# Recognizing an archaeal MoaD/ThiS family protein with a nanobody

A binder for this archaeal MoaD/ThiS family protein faces a chemically mixed site. Hydrophobic side chains on the strands lie beside acidic loops and a glycine-rich C-terminal tail. Covering the first displaces water favorably, whereas burying charges and backbone groups is costly unless they find new partners.

Target sequence: MIRVTILNPERKVFEIENVKTIFDIMRVLGLNPDAYIAFIDGKPVPEDKKIEDNINVDLMQVFSGG

Starting nanobody: QVQLAESGGGLVQAGGSLRLSCAASGRTDGLFAMGWFRQAPGKERDFVAGIKILSGRTYYADSVKGRFTITRDNYKNTLYLQMDSLKPEDTAVYYCKGYDWDESRGEVDEVWGQGTLVTVSS

Structure prediction before any mutation:
Amino acid sequence: MIRVTILNPERKVFEIENVKTIFDIMRVLGLNPDAYIAFIDGKPVPEDKKIEDNINVDLMQVFSGG
Amino acid sequence: QVQLAESGGGLVQAGGSLRLSCAASGRTDGLFAMGWFRQAPGKERDFVAGIKILSGRTYYADSVKGRFTITRDNYKNTLYLQMDSLKPEDTAVYYCKGYDWDESRGEVDEVWGQGTLVTVSS
């Protein structure tokens, strides 16, 4: 189980299963991966990073219109 | 800590090309994403193109796909926007934006440059 927090524009929390990468998280949540940065343990990580079970992932929307 | 400086704007005829530069200075080792935004008179600032520094992936607004190319020189810490097939609708002030991870505070700092004006005449 992975806990995913979308930080902006409104904070939202999801719990999801059966994902292997940050890309998989984006697909399950219906998010455009090009518009988000993922953080694990407070550090930014690339989208193809493989993830282990029982972690927290924060997602920050970037490149949104101004 | 991070400062951004745009250059390369100017007046160009429709169908022409320009290359914008954004030099990053200061503490640049925390930058994890950079992009170009633009603001036409009387409009909000809109996204143009972005690059994720950790993965190298790029993202473009639909209105510029196939005409604009974003690149970054990691050695010079300089972001570029090659603008080809320019249209009058591309007339705007173009801003460079950086996303900087401040490890000491555990926070993201969003940094803007001063902007560079691009005018495309018919």

All structures and effects of changes described here are computed predictions, not measurements. Residues are numbered sequentially along each chain, without an antibody numbering scheme. Each variant is made from, and compared with, the baseline, the best design so far.

## 1. Ser55 to Leu

Ser55, in the nanobody's CDR2, hydrogen-bonds to target Glu47. In the modelled complex, the leucine variant binds about as favorably as the baseline and is not kept. Leu55 rests against target Pro46, Glu47 and Asp48, so added packing may offset the lost bond.

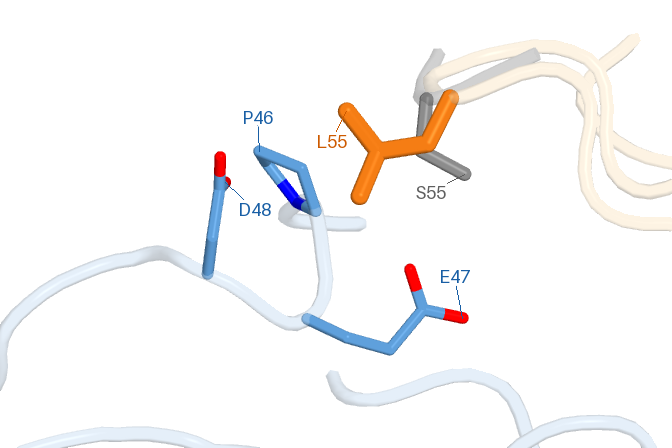
Ser55 to Leu, with the old side chain gray, the new one orange, and target Pro46, Glu47 and Asp48 blue. Throughout, dashed lines are the polar contacts of just the one model drawn; the discussion ignores those that don't recur across predictions.

## 2. Gly35 to Met, Lys52 to Arg, Arg57 to Leu, Tyr59 to Arg

Gly35 of CDR1 grazes target Phe63. In CDR2, Lys52 bonds to the target backbone at Pro33 and Tyr36 and pairs with target Glu47, Arg57 pairs with target Asp34, and Tyr59 lies against target Asp34, Ala35 and Phe63.

Set against the baseline, this variant is predicted to bind far more weakly. No reliable pose emerges. Disruption of the CDR2 polar network is plausible, but no single change can be blamed.

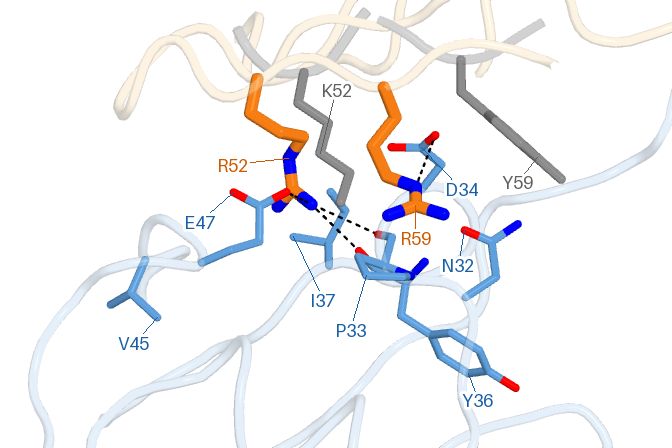
Lys52 to Arg and Tyr59 to Arg, with target Pro33, Asp34, Tyr36 and Glu47.

## 3. Arg57 to Lys

Besides its salt bridge to target Asp34, Arg57 touches target Phe23. Lysine here reduces predicted binding. It only brushes Asp34 and leaves Phe23, although binder Lys52 gains contact with target Phe63. In this pose charge alone seems insufficient, perhaps because arginine's longer, broader side chain is needed to reach both partners.

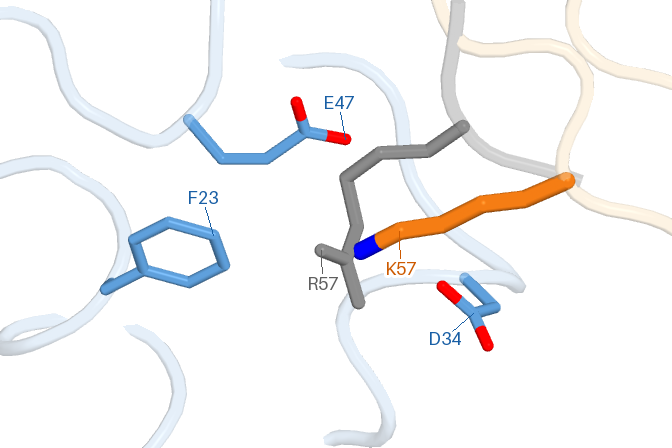
Arg57 to Lys, with target Phe23, Asp34 and Glu47.

## 4. Tyr99 to Phe, Val108 to Trp

In CDR3, Tyr99 contacts target Met60, Val62 and Phe63 and hydrogen-bonds to the Phe63 backbone, while Val108 touches target Phe39 and Met60. For this pair of changes, computed binding stays about level, and the starting design remains the baseline.

Phe99 loses target Phe63, Trp108 keeps valine's partners, and binder Phe32 reaches target Met60. Extra hydrophobic contact may balance the missing hydrogen bond.

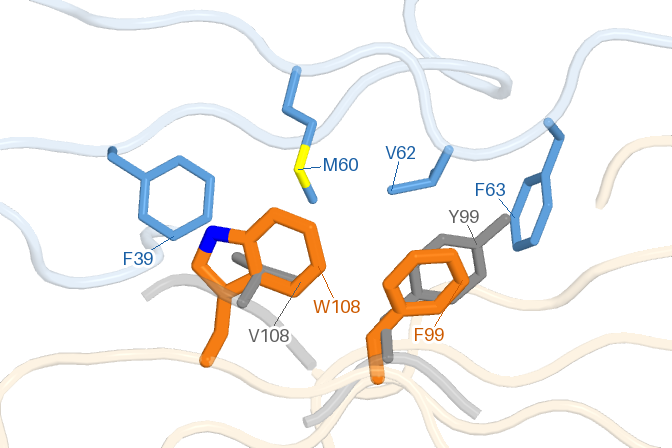
Tyr99 to Phe and Val108 to Trp, with target Phe39, Met60, Val62 and Phe63.

## 5. Tyr99 to Asp, Glu103 to Asp

Tyr99 holds its ring against the start of the target's tail, and Glu103, also in CDR3, forms a salt bridge with target Lys43. In the modelled complex, the variant binds far more favorably and becomes the baseline.

Asp99 keeps the contact with target Val62 and the bond to the Phe63 backbone, while Asp103 trades its salt bridge for contact with target Gly42. The pose shifts: binder Ala33 reaches target Val62 and framework Phe37 reaches target Ser64 and Gly65, as binder Phe32 and Leu54 shed some contacts. Binder Arg57 now pairs with target Glu47. A shorter hydrogen-bonding residue at 99 may let the tail settle closer, though the two changes are not separated.

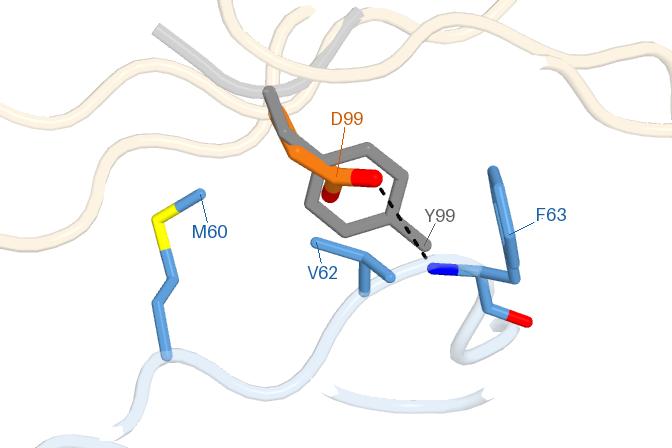
Tyr99 to Asp, with the old binder laid onto the new pose beside target Met60, Val62 and Phe63.

## 6. Arg57 to Ala, Tyr59 to Phe

In the new baseline, Arg57 offers its charge to target Glu47, and Tyr59 lies against target Asp34 and Phe63. By comparison, the variant is predicted to bind far more weakly. It cannot be placed with confidence, and the loss of the charge, the hydroxyl or both could be responsible.

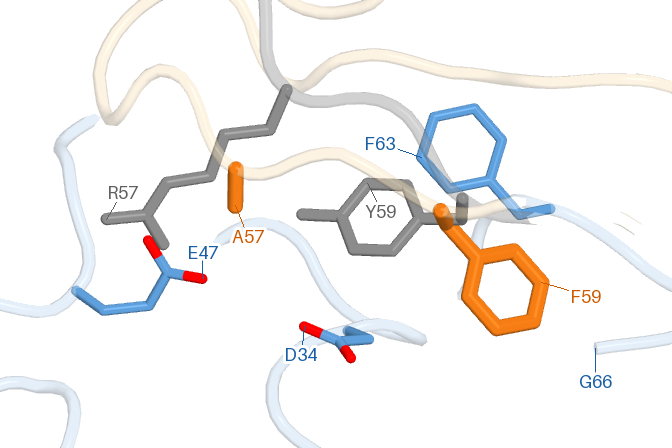
Arg57 to Ala and Tyr59 to Phe, with target Asp34, Glu47, Phe63 and Gly66.

## 7. Val108 to Ser

Val108 now sits against target Leu7, Asn8 and Met60. Serine sharply reduces predicted binding. It scarcely reaches Met60, and the pose moves, separating binder Ala33 and Phe37 from target Val62 and Ser64, respectively. A small polar group probably covers this largely hydrophobic patch poorly.

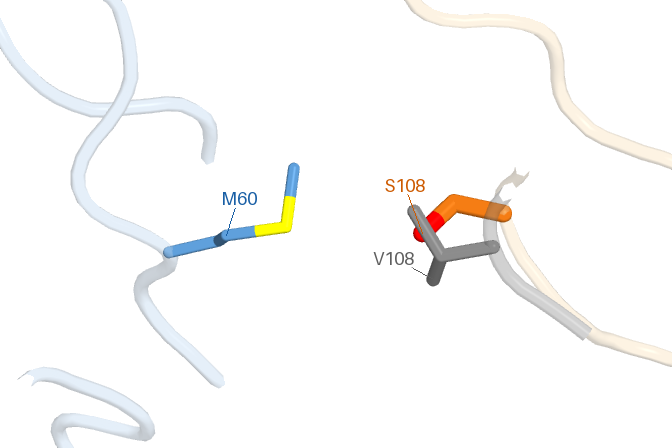
Val108 to Ser, with the old binder laid onto the new pose beside target Met60.

## 8. Tyr59 to Phe

This change removes only the hydroxyl from the ring that touches target Asp34 and Phe63. Relative to the baseline, computed binding deteriorates greatly. Phe59 keeps both partners, binder Arg57 gains a salt bridge to target Asp34, and binder Asp103 leaves target Gly42. The hydroxyl appears important, but these contacts do not explain why.

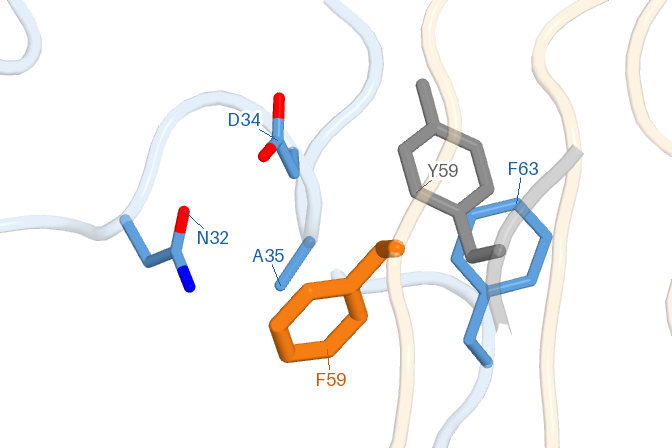
Tyr59 to Phe, with target Asn32, Asp34, Ala35 and Phe63.

## 9. Lys52 to Gly, Lys97 to Phe, Asp99 to Ile, Val108 to Phe

Lys52 bonds to the target backbone at Pro33, Asp34 and Tyr36. In CDR3, Lys97 and Asp99 bond to target Ser64 and Phe63, respectively, and Val108 covers the patch around target Leu7.

As modelled, the variant binds far less favorably than the baseline. No dependable arrangement is found. None of the new side chains can hydrogen-bond, which probably matters, although individual effects are unresolved.

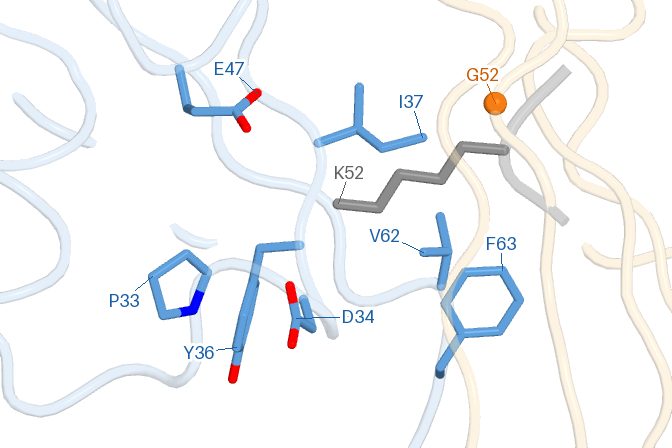
Lys52 to Gly, with target Pro33, Asp34, Tyr36, Ile37 and Glu47.

## 10. Asp99 to Ser, Asp103 to Lys

Asp99 engages target Val62 and the Phe63 backbone, and Asp103 touches target Gly42. Against the baseline, the variant is expected to bind much more weakly. Neither new residue holds a lasting contact, and in the shifted pose binder Phe37 loses target Phe63 and Ser64. Serine may be too short to bond to the tail, and lysine may be repelled near target Lys43.

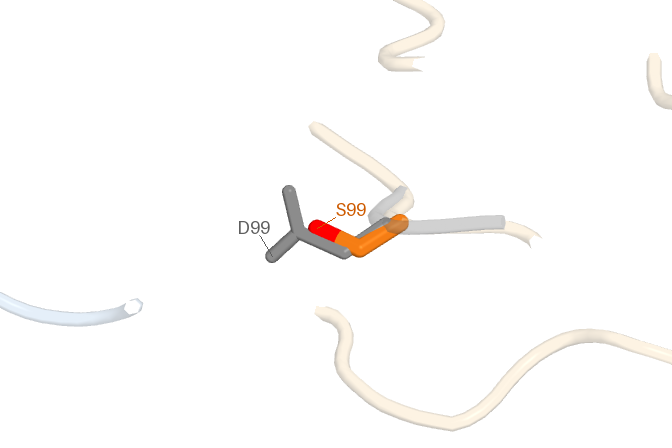
Asp99 to Ser, with the old binder laid onto the new pose and no target residue close enough to draw.

## 11. Ile51 to Met, Lys52 to Trp

Ile51 of CDR2 only skims target Phe63, whereas Lys52 engages both the target backbone and Glu47. Together, the changes greatly reduce predicted binding and leave the pose uncertain. A bulky indole cannot reproduce an ammonium group's charge and multiple hydrogen bonds, a likely cause, though Met51 may contribute.

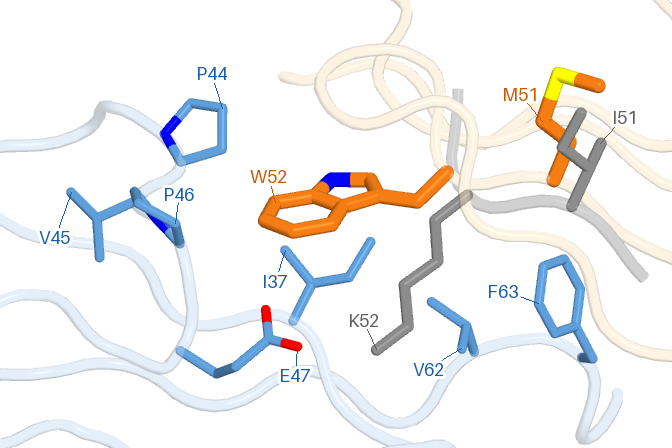
Ile51 to Met and Lys52 to Trp, with target Ile37, Pro44, Glu47 and Phe63.

## 12. Ile51 to Val

Ile51, at the fringe of target Phe63, is shortened by one carbon. For this change, computed binding falls far below the baseline. Val51 still skims Phe63, but the pose shifts, and binder Lys52 and Lys97 lose their bonds to the backbone of target Asp34 and Ser64. The effect seems indirect, perhaps through the way Ile51 supports CDR2.

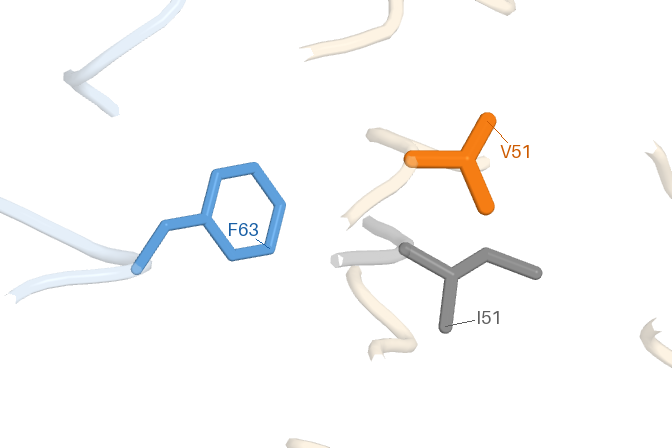
Ile51 to Val, with target Phe63.

## 13. Ala33 to Tyr, Tyr59 to Arg, Trp101 to Val, Val108 to Ile

Ala33 of CDR1 touches target Val62 and Phe63, and Tyr59 touches target Asp34 and Phe63. In CDR3, Trp101 covers target Leu7, Phe39 and Met60, sharing Leu7 and Met60 with binder Val108. In the modelled complex, the variant binds far less favorably.

The pose moves, Tyr33 and Arg59 both lose target Phe63, Val101 touches only target Pro44, and Ile108 lies on target Phe39 and Met60. Poorer coverage of target Phe63 and Leu7 is a plausible combined cause.

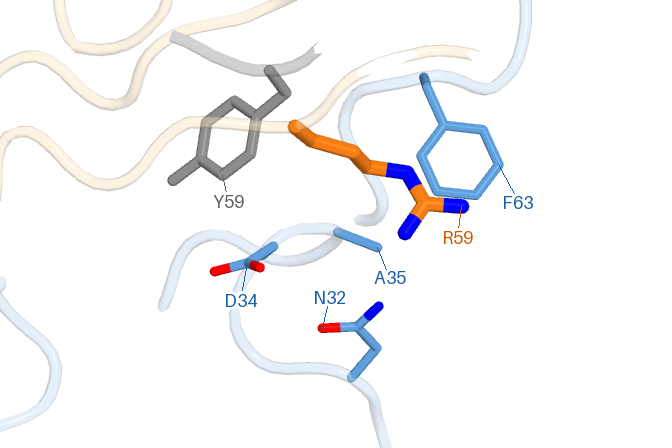
Tyr59 to Arg, with target Asn32, Asp34, Ala35 and Phe63.

## 14. Leu54 to Val

Leu54 of CDR2 rests on target Pro44. Compared with the baseline, the valine variant is predicted to bind more tightly, and it is carried forward. Val54 touches the same proline, so the contacts offer no explanation. A compact, less flexible side chain may simply fit at lower cost.

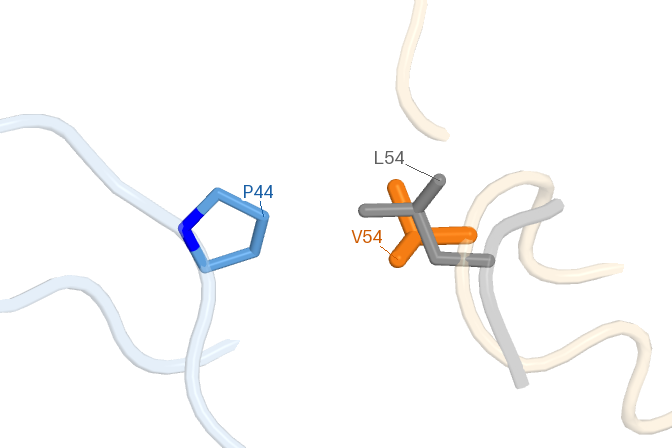
Leu54 to Val, with target Pro44.

## 15. Ile51 to Phe

Ile51, still in marginal contact with target Phe63, becomes aromatic. The change strongly reduces predicted binding. Phe51 engages Phe63 no better, and although some contacts form elsewhere, binder Ala33, Phe37 and Lys52 lose interactions with target Val62, Ser64 and Asp34, respectively. Since smaller and larger residues both fare badly, isoleucine's particular shape probably matters.

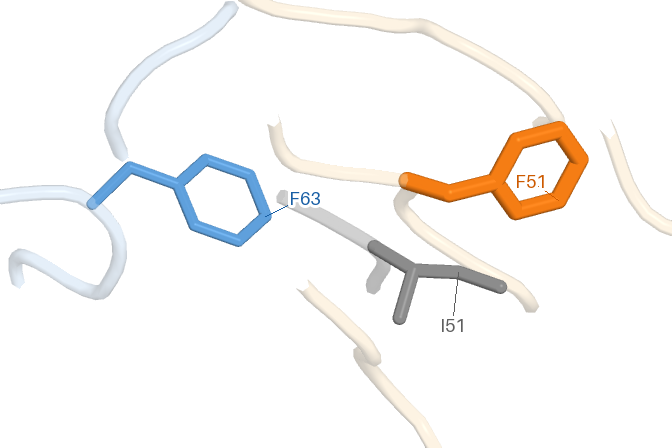
Ile51 to Phe, with target Phe63.

## 16. Phe32 to Tyr, Arg57 to Lys, Asp100 to Tyr, Val108 to Leu

Phe32 of CDR1 contacts target Phe39, Pro44 and Met60, and Arg57 pairs with target Glu47. In CDR3, Asp100 has no consistent partner, and Val108 touches target Leu7, Asn8 and Met60. For this combination, computed binding improves, and all four changes are kept.

Tyr32, Lys57 and Leu108 retain their predecessors' partners, while Tyr100 lightly touches target Met60. Fuller packing around that methionine may help, but no change can be credited alone. Unlike in variant 3, Lys57 forms a salt bridge, presumably because this pose puts Glu47 within reach.

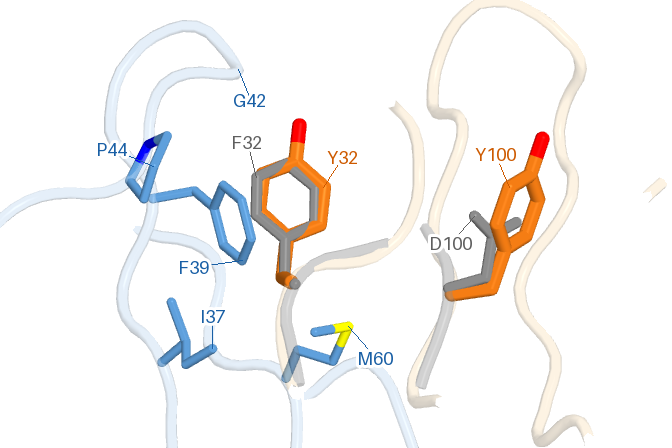
Phe32 to Tyr and Asp100 to Tyr, with target Phe39, Pro44 and Met60.

## What the target asks of a binder

Variant 16 is the best design overall, with a confidently modelled interface and far better predicted binding than the start. It carries Asp99 and Asp103 from variant 5, Val54 from variant 14, and its own Tyr32, Lys57, Tyr100 and Leu108.

Final nanobody: QVQLAESGGGLVQAGGSLRLSCAASGRTDGLYAMGWFRQAPGKERDFVAGIKIVSGKTYYADSVKGRFTITRDNYKNTLYLQMDSLKPEDTAVYYCKGDYWDDSRGELDEVWGQGTLVTVSS

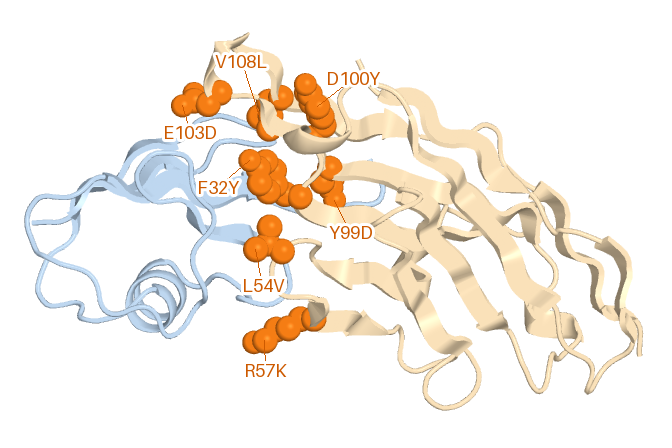
The final complex, with the target pale blue, the binder pale orange, and side chains that differ from the start as orange spheres.

The predictions favor a binder that cradles the target's tail. Binder Ala33, Phe37, Phe47 and Tyr59 surround target Phe63, framework Trp112 meets target Gly65, and binder Lys97 and the short Asp99 hydrogen-bond to the tail's backbone. At the acidic loops, they favor binder Lys52 as a donor to the target backbone, with a positive residue at binder position 57 joining it at target Glu47. Over the hydrophobic surface of target Leu7, Phe39, Pro44 and Met60, they favor aromatic residues at binder positions 32 and 101, a compact valine at 54 and an aliphatic residue at 108.

They disfavor removing the hydroxyl of binder Tyr59, placing serine at 108, and resizing Ile51, despite its slight contact with the target. Replacing Lys52, or Asp99 once it is in place, also looks risky, though that evidence comes only from combined changes.